# Mutating a nanobody against a PIN domain nuclease

The target was the PIN domain nuclease of an alphaproteobacterial toxin-antitoxin system.

Target sequence: MSNKWVLDASALICLIRSEPGSDIVMQALPESCISAVNLAEVISKISDLDMDRTLIESVVATLDLDVIAFGAGDAHDTGLLREPSRQFGLSLGDRACLALTARLNATALTTDRAWANLNHIAQVKLLR

Starting nanobody: EVQLVESGGGLVQAGGSLRLSCVASGITLGGRINAWYRQPPGNERDWVATIGRRRTDYADSVKGRFTVSRDNAKNTLYLQMNSLEPEDTATYYCWDLGEMIWGQGTLVTVSS

Computed backbone of the complex, before any changes:
Amino acid sequence: MSNKWVLDASALICLIRSEPGSDIVMQALPESCISAVNLAEVISKISDLDMDRTLIESVVATLDLDVIAFGAGDAHDTGLLREPSRQFGLSLGDRACLALTARLNATALTTDRAWANLNHIAQVKLLR
Amino acid sequence: EVQLVESGGGLVQAGGSLRLSCVASGITLGGRINAWYRQPPGNERDWVATIGRRRTDYADSVKGRFTVSRDNAKNTLYLQMNSLEPEDTATYYCWDLGEMIWGQGTLVTVSS
Repeated sequence: MSNKWVLDASALICLIRSEPGSDIVMQALPESCISAVNLAEVISKISDLDMDRTLIESVVATLDLDVIAFGAGDAHDTGLLREPSRQFGLSLGDRACLALTARLNATALTTDRAWANLNHIAQVKLLR
Repeated sequence: EVQLVESGGGLVQAGGSLRLSCVASGITLGGRINAWYRQPPGNERDWVATIGRRRTDYADSVKGRFTVSRDNAKNTLYLQMNSLEPEDTATYYCWDLGEMIWGQGTLVTVSS
């Protein structure tokens, strides 16, 4: 039930910053998860916004996220996505998100329009 | 233009209660991440509470005494402060994450 959607870093930032598409993420949130790798990426990015540690921790706590640990199996799947995604310039974090999405037979939520071309890897829904 | 305006501060005796308001204009607060901070005299700002759509979070120093809430019909964020202590004396600010803006603050003075 918690695995219909997988959030990439851009989707979570969209929610946190109330960007266009954030209502979609909010409605999806009870059935969503995120890789710990992508959560680390988000925390790194919001730490650049002159937010103190206690606020960052509080913001994350209020989202009540289903965070999926990144294990050795995830590492294998993520690494093996390099070849089928070579032309798309995906970060390690992007591949971690897509690998989790494929493993869960879920749909990835993202703001990155380039992901529309990745249906051979996983199902993707663009937030805007 | 986005604005946050705090009010409700004042002088109160220790053990008393006070309710702060933060009225927003130029944005709709529902579903956003907001916070209260405070700045004690001569000190740096301290985080007090965060409110998101479904959950709230509090600094340990105020847990059980302070409650943050939001009235979407009035576009207003509240901080209910109970069992006030002299250490709660500060200027209180509300904050919006999406716009990264503060209000001008409202002074709370808690006397012994």

Residues are numbered sequentially along each chain, not by an antibody convention. All structures and binding outcomes here are computational predictions; none was measured.

The site was mostly helical, with hydrophobic target residues such as I16, M26, L55 and V59 alongside polar R17, D52, S58, T62 and D64. All three nanobody CDRs reached it, as did the framework: binder Y37 hydrogen-bonded to target D52, and binder W47 lay against target T54 and S58. Each design mutated the parent, meaning the best nanobody so far.

## 1. I33R and D57L

In CDR1, I33 packed against target I16 and V59, while D57 in CDR2 hydrogen-bonded to target S58. The double mutant was predicted to bind far worse and had no reliable pose. Placing a charge among hydrophobic side chains was a plausible cause, though the D57 hydrogen bond was removed too.

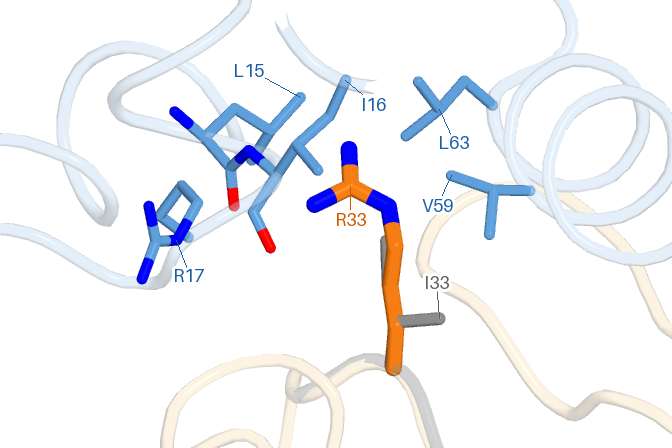
I33R overlaid on the parent's pose near target I16 and V59, with the old side chain gray, the new one orange and target residues blue. These views use one predicted model apiece and draw its polar contacts as dashes; the text counts only contacts that most of the models share.

## 2. R55Y

R55 in CDR2 lay against target T62 and formed a salt bridge with D64. With tyrosine there, computed binding went down sharply. No convincing complex emerged, probably because a neutral ring could not replace the charge pair.

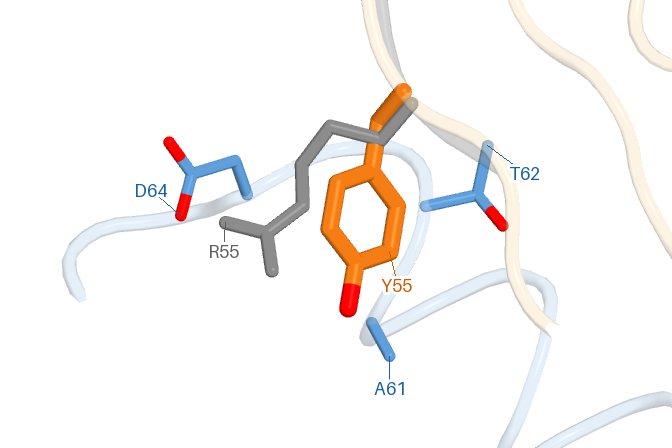
R55Y beside target A61, T62 and D64.

## 3. R32L and I33L

In CDR1, R32 only grazed target S18, while I33 sat against target I16 and V59. Predicted affinity was far lower. The nanobody could not be placed with confidence, and either the lost arginine or leucine's different branching at 33 could have been responsible.

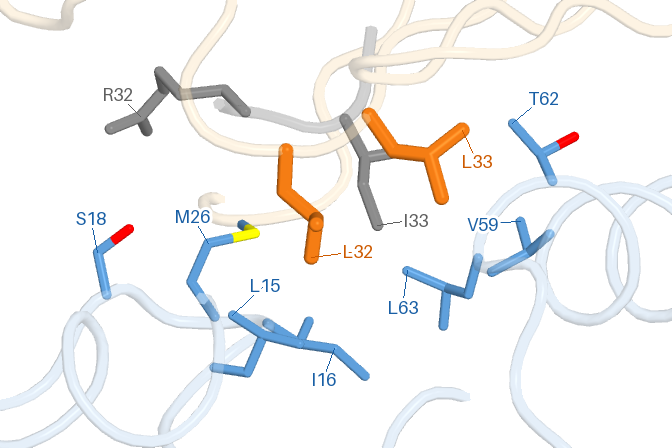
R32L and I33L near target I16, S18 and V59.

## 4. G31R and L97P

G31 in CDR1 brushed target M26, and L97 in CDR3 nestled among target I16, R17, M51 and V59. The pair was predicted to impair binding severely, leaving no dependable pose. Proline may have disrupted the packing and shape of CDR3, but replacing a flexible glycine could also have strained CDR1.

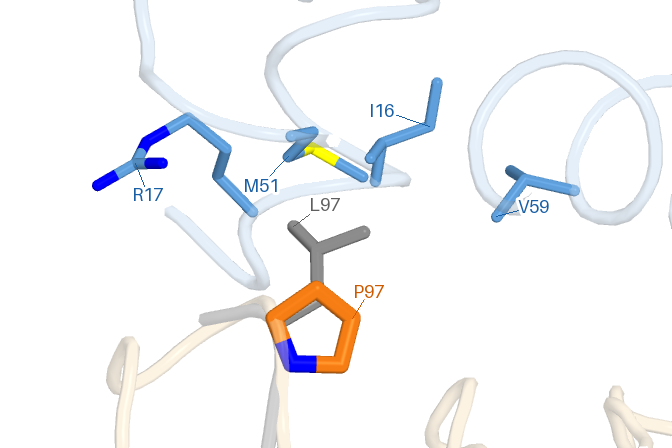
L97P among target I16, R17, M51 and V59.

## 5. T50K and R53Y

Both mutations fell in CDR2, where T50 hydrogen-bonded to target S58 and touched T62, and R53 rested on target M26. This design was predicted to bind much worse. Its pose was too uncertain to show which change mattered.

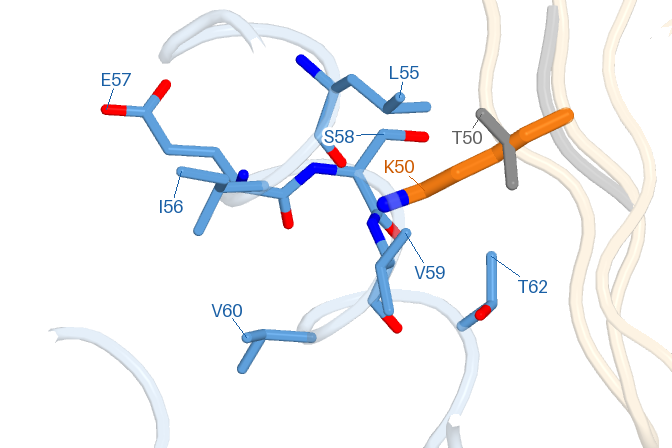
T50K overlaid on the parent's pose near target S58, V59 and T62.

## 6. T50K

Here the binder threonine facing target S58 and T62 was changed alone. Computed binding again fell steeply, with no trustworthy pose. Lysine was probably too long for a spot where threonine's hydroxyl sat close to the helix. T50K could therefore account for design 5, leaving the effect of R53Y unknown.

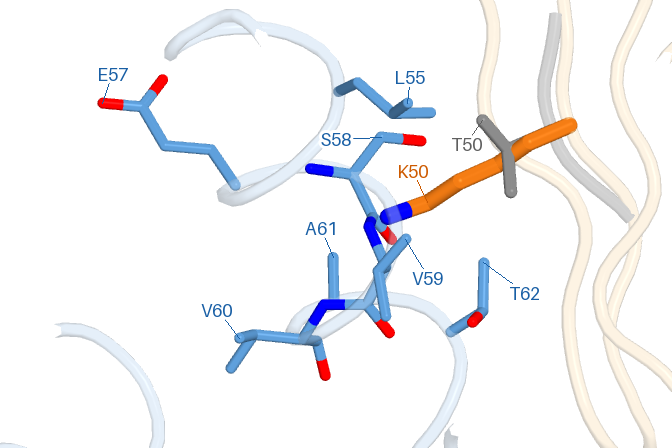
T50K on the parent's pose, with target S58, A61 and T62.

## 7. R32S

Binder R32 had only a glancing contact with target S18. Serine was predicted to destabilize the complex. It made no steady contact, and although binder T50 gained packing on target S58, binder I33 and L97 lost theirs on target I16 and R17, respectively. Binder R54 also lost its salt bridge to target D64. The arginine may have helped position the surrounding loops.

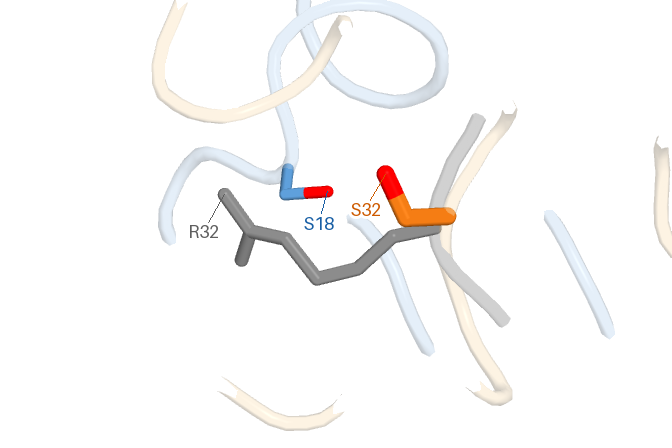
R32S beside target S18.

## 8. I33V and T50N

Binder I33 touched target I16 and V59, and binder T50 engaged target S58 and T62. Predicted affinity was much lower for the double mutant, whose placement was uncertain. Valine removed a carbon from the hydrophobic contact and asparagine changed the hydrogen-bonding geometry; either might have spoiled a close fit.

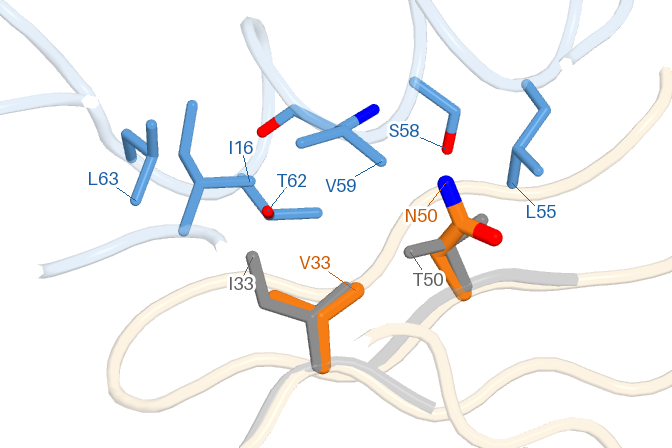
I33V and T50N overlaid on the parent's pose near target I16, S58, V59 and T62.

## 9. R32T and R55Y

These mutations replaced the binder arginines that skimmed target S18 and paired with target D64. The design was predicted to bind far worse and gave no credible pose. R55Y had done as much alone, and threonine at 32 did not rescue it.

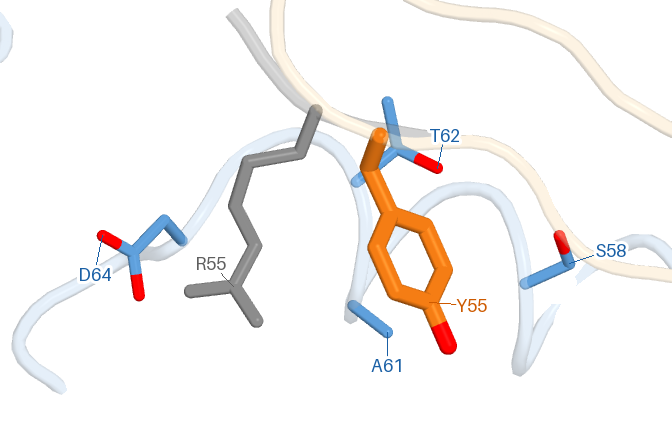
R55Y near target S58, T62 and D64.

## 10. R55K and M100L

Binder R55 contacted target T62 and D64, while M100 in CDR3 leaned on target L49. Together the mutations were predicted to improve binding, and this design became the parent. Binder K55 kept the packing and salt bridge, and L100 still met target L49. The unchanged partners did not explain the gain, which could not be assigned to either mutation.

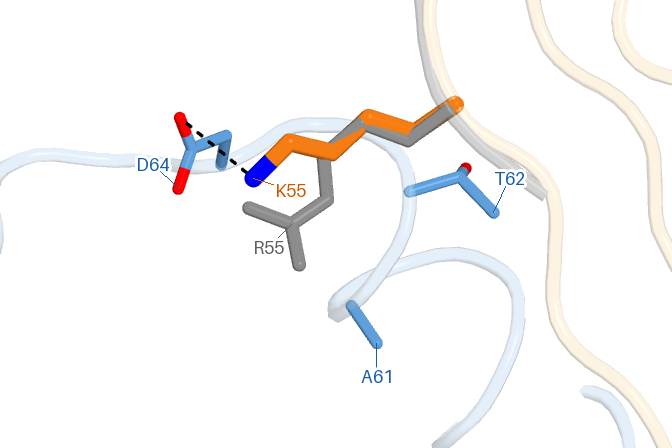
R55K beside target A61, T62 and D64.

## 11. R32I

In the new parent, R32 packed against target S18. Isoleucine lowered predicted affinity. It reached target L15 instead, while binder I33 traded target I16 for L63 and binder L97 lost its packing on target R17. Serine had caused those same losses, suggesting that arginine helped seat this edge of the interface.

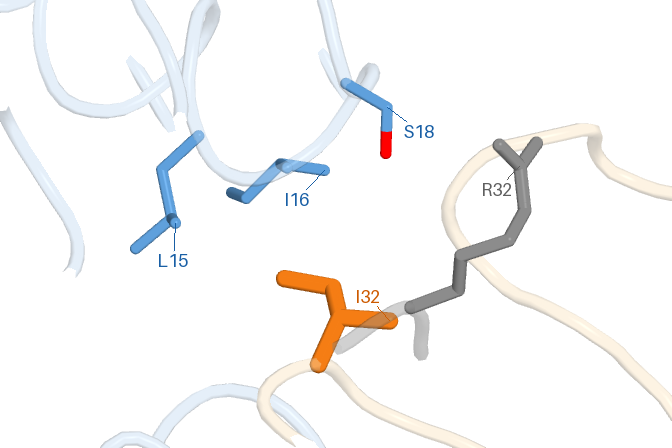
R32I near target L15, I16 and S18.

## 12. D57F and W95F

Binder D57 hydrogen-bonded to target S58, and W95 in CDR3 covered target M51 and L55. Computed binding stayed about level, so the parent was kept. Binder F57 spread over target S58, A61 and T62, while binder T50 and K55 lost their packing on that threonine. Binder F95 retained target L55. Gains and losses may have cancelled.

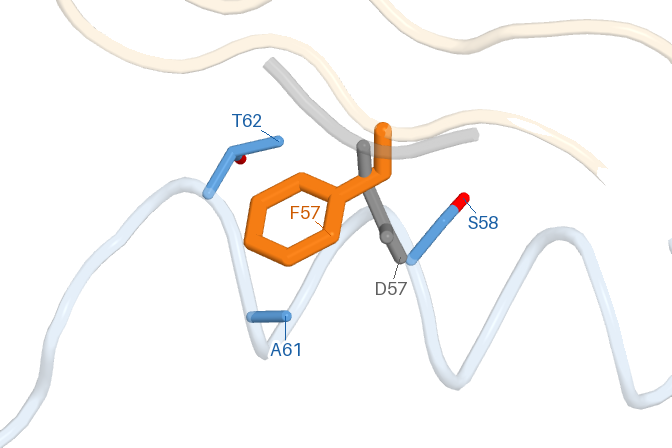
D57F beside target S58, A61 and T62.

## 13. I33V and A35L

Within CDR1, I33 contacted target I16 and V59, and A35 just reached target L55. The pair was predicted to destabilize the complex greatly, and no reliable pose remained. Leucine may have crowded the helix, but I33V, also present in design 8, was suspect too.

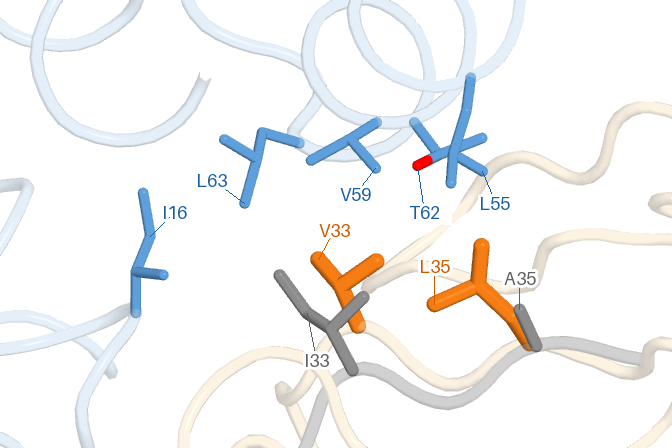
I33V and A35L near target I16, L55 and V59.

## 14. W95F

This time the binder tryptophan over target M51 and L55 was replaced alone. Computed binding went up, and W95F was carried forward. Binder F95 touched only target L55, and binder L97 lost its packing on target R17, so the contacts offered no explanation; perhaps the smaller ring fitted more easily. The result implied that D57F had offset this benefit in design 12.

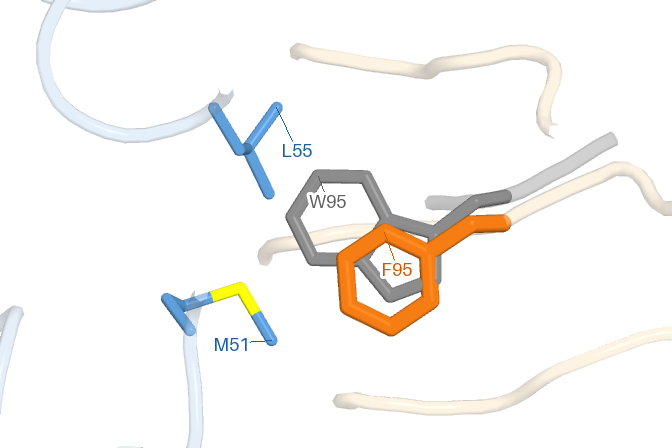
W95F beside target M51 and L55.

## 15. R53I and R54S

In the parent's CDR2, R53 touched target M26 and formed a salt bridge with D23, while R54 only skimmed target M26, L29, P30 and L63. The double mutant was predicted to bind better and became the parent. Binder I53 packed among target L15, M26 and L63, and binder S54 hydrogen-bonded to the backbone of target T62. Together these interactions apparently outweighed the lost salt bridge.

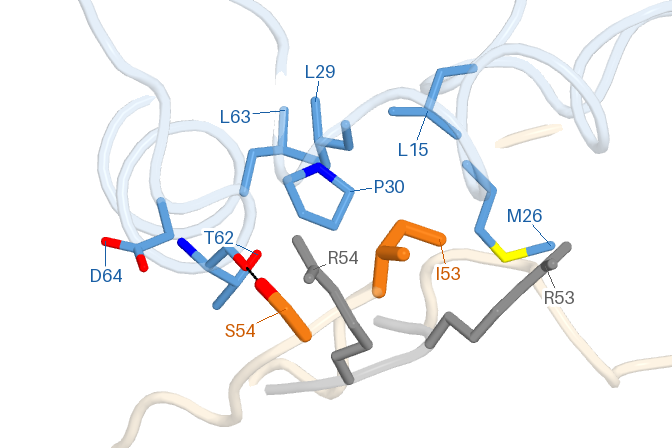
R53I and R54S near target L15, M26, T62 and L63.

## 16. S54R and D57K

Binder S54 hydrogen-bonded to the target backbone at T62, and binder D57 to target S58. Predicted affinity was essentially unchanged, and the parent stayed. Binder R54 touched target L29 and L63, made backbone hydrogen bonds and formed a salt bridge with target D64. Binder K57 lay on target A61 and T62, without the bond to S58. The mutations may have offset each other, or both been nearly neutral.

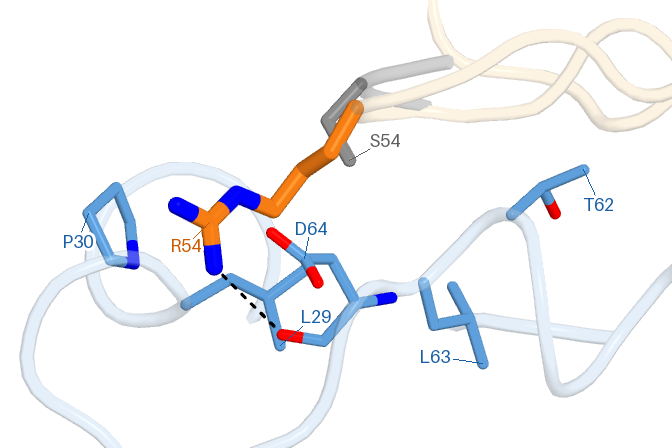
S54R near target L29, T62, L63 and D64.

## 17. G98E

G98 in CDR3 hydrogen-bonded through its backbone to target R17. Glutamate was predicted to impair binding greatly. It lost that bond and merely brushed target R17 and S18, while binder L100 and R32 lost their packing on those residues. The loop probably needed glycine's small size or backbone freedom to approach closely.

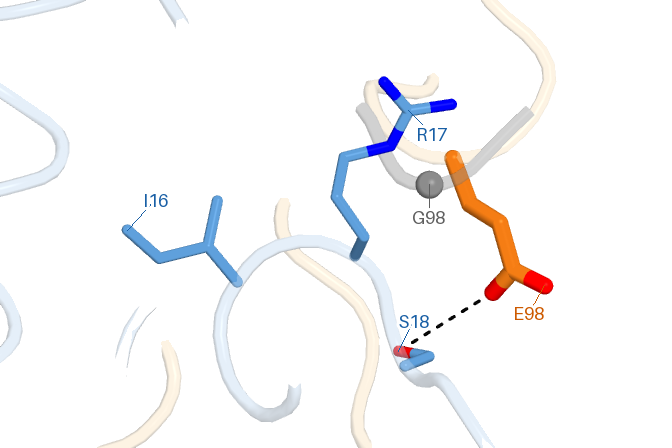
G98E near target I16, R17 and S18.

## What the predictions favor

Design 15 was the best overall. It carried R53I, R54S, R55K, W95F and M100L, had a confidently modelled interface, and was predicted to bind far better than the starting nanobody.

Final nanobody: EVQLVESGGGLVQAGGSLRLSCVASGITLGGRINAWYRQPPGNERDWVATIGISKTDYADSVKGRFTVSRDNAKNTLYLQMNSLEPEDTATYYCFDLGELIWGQGTLVTVSS

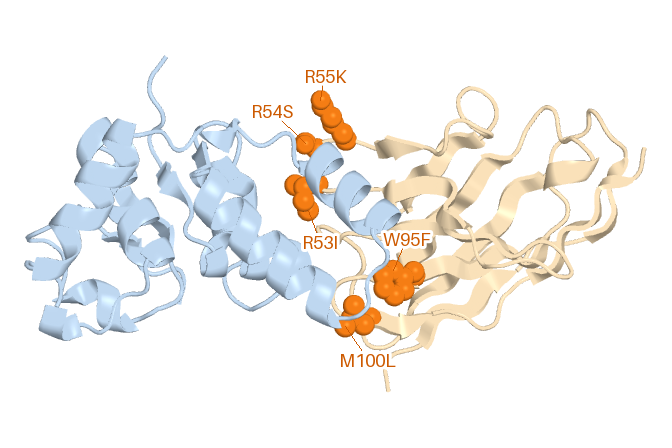
The final complex, with the target pale blue, the binder pale orange and side chains that differ from the start as orange spheres.

The predictions favor moderately sized hydrophobic side chains over the target's nonpolar surface. Binder I33 and L97 covered target I16 and V59, binder F95 met target L55, binder L100 met target L49, and binder I53 sat among target L15, M26 and L63. Of these, only phenylalanine at 95 was tested by a single mutation.

Around that core, they favor a positive charge at binder 55 facing target D64, a small hydrogen-bonding residue at binder 50 facing target S58, arginine at binder 32 and glycine at binder 98. Binder 54 and 57 appeared more tolerant, although extra contacts there brought no net gain in design 16. Framework Y37 and W47 remained in the interface but were never varied.

The clearest binder changes to avoid are lysine at 50, tyrosine at 55, glutamate at 98, and serine or isoleucine at 32, with phenylalanine at 57 a milder liability. Every design altering binder 31, 33, 35 or 97 was also predicted to bind far worse, though each carried a second mutation that could share the blame.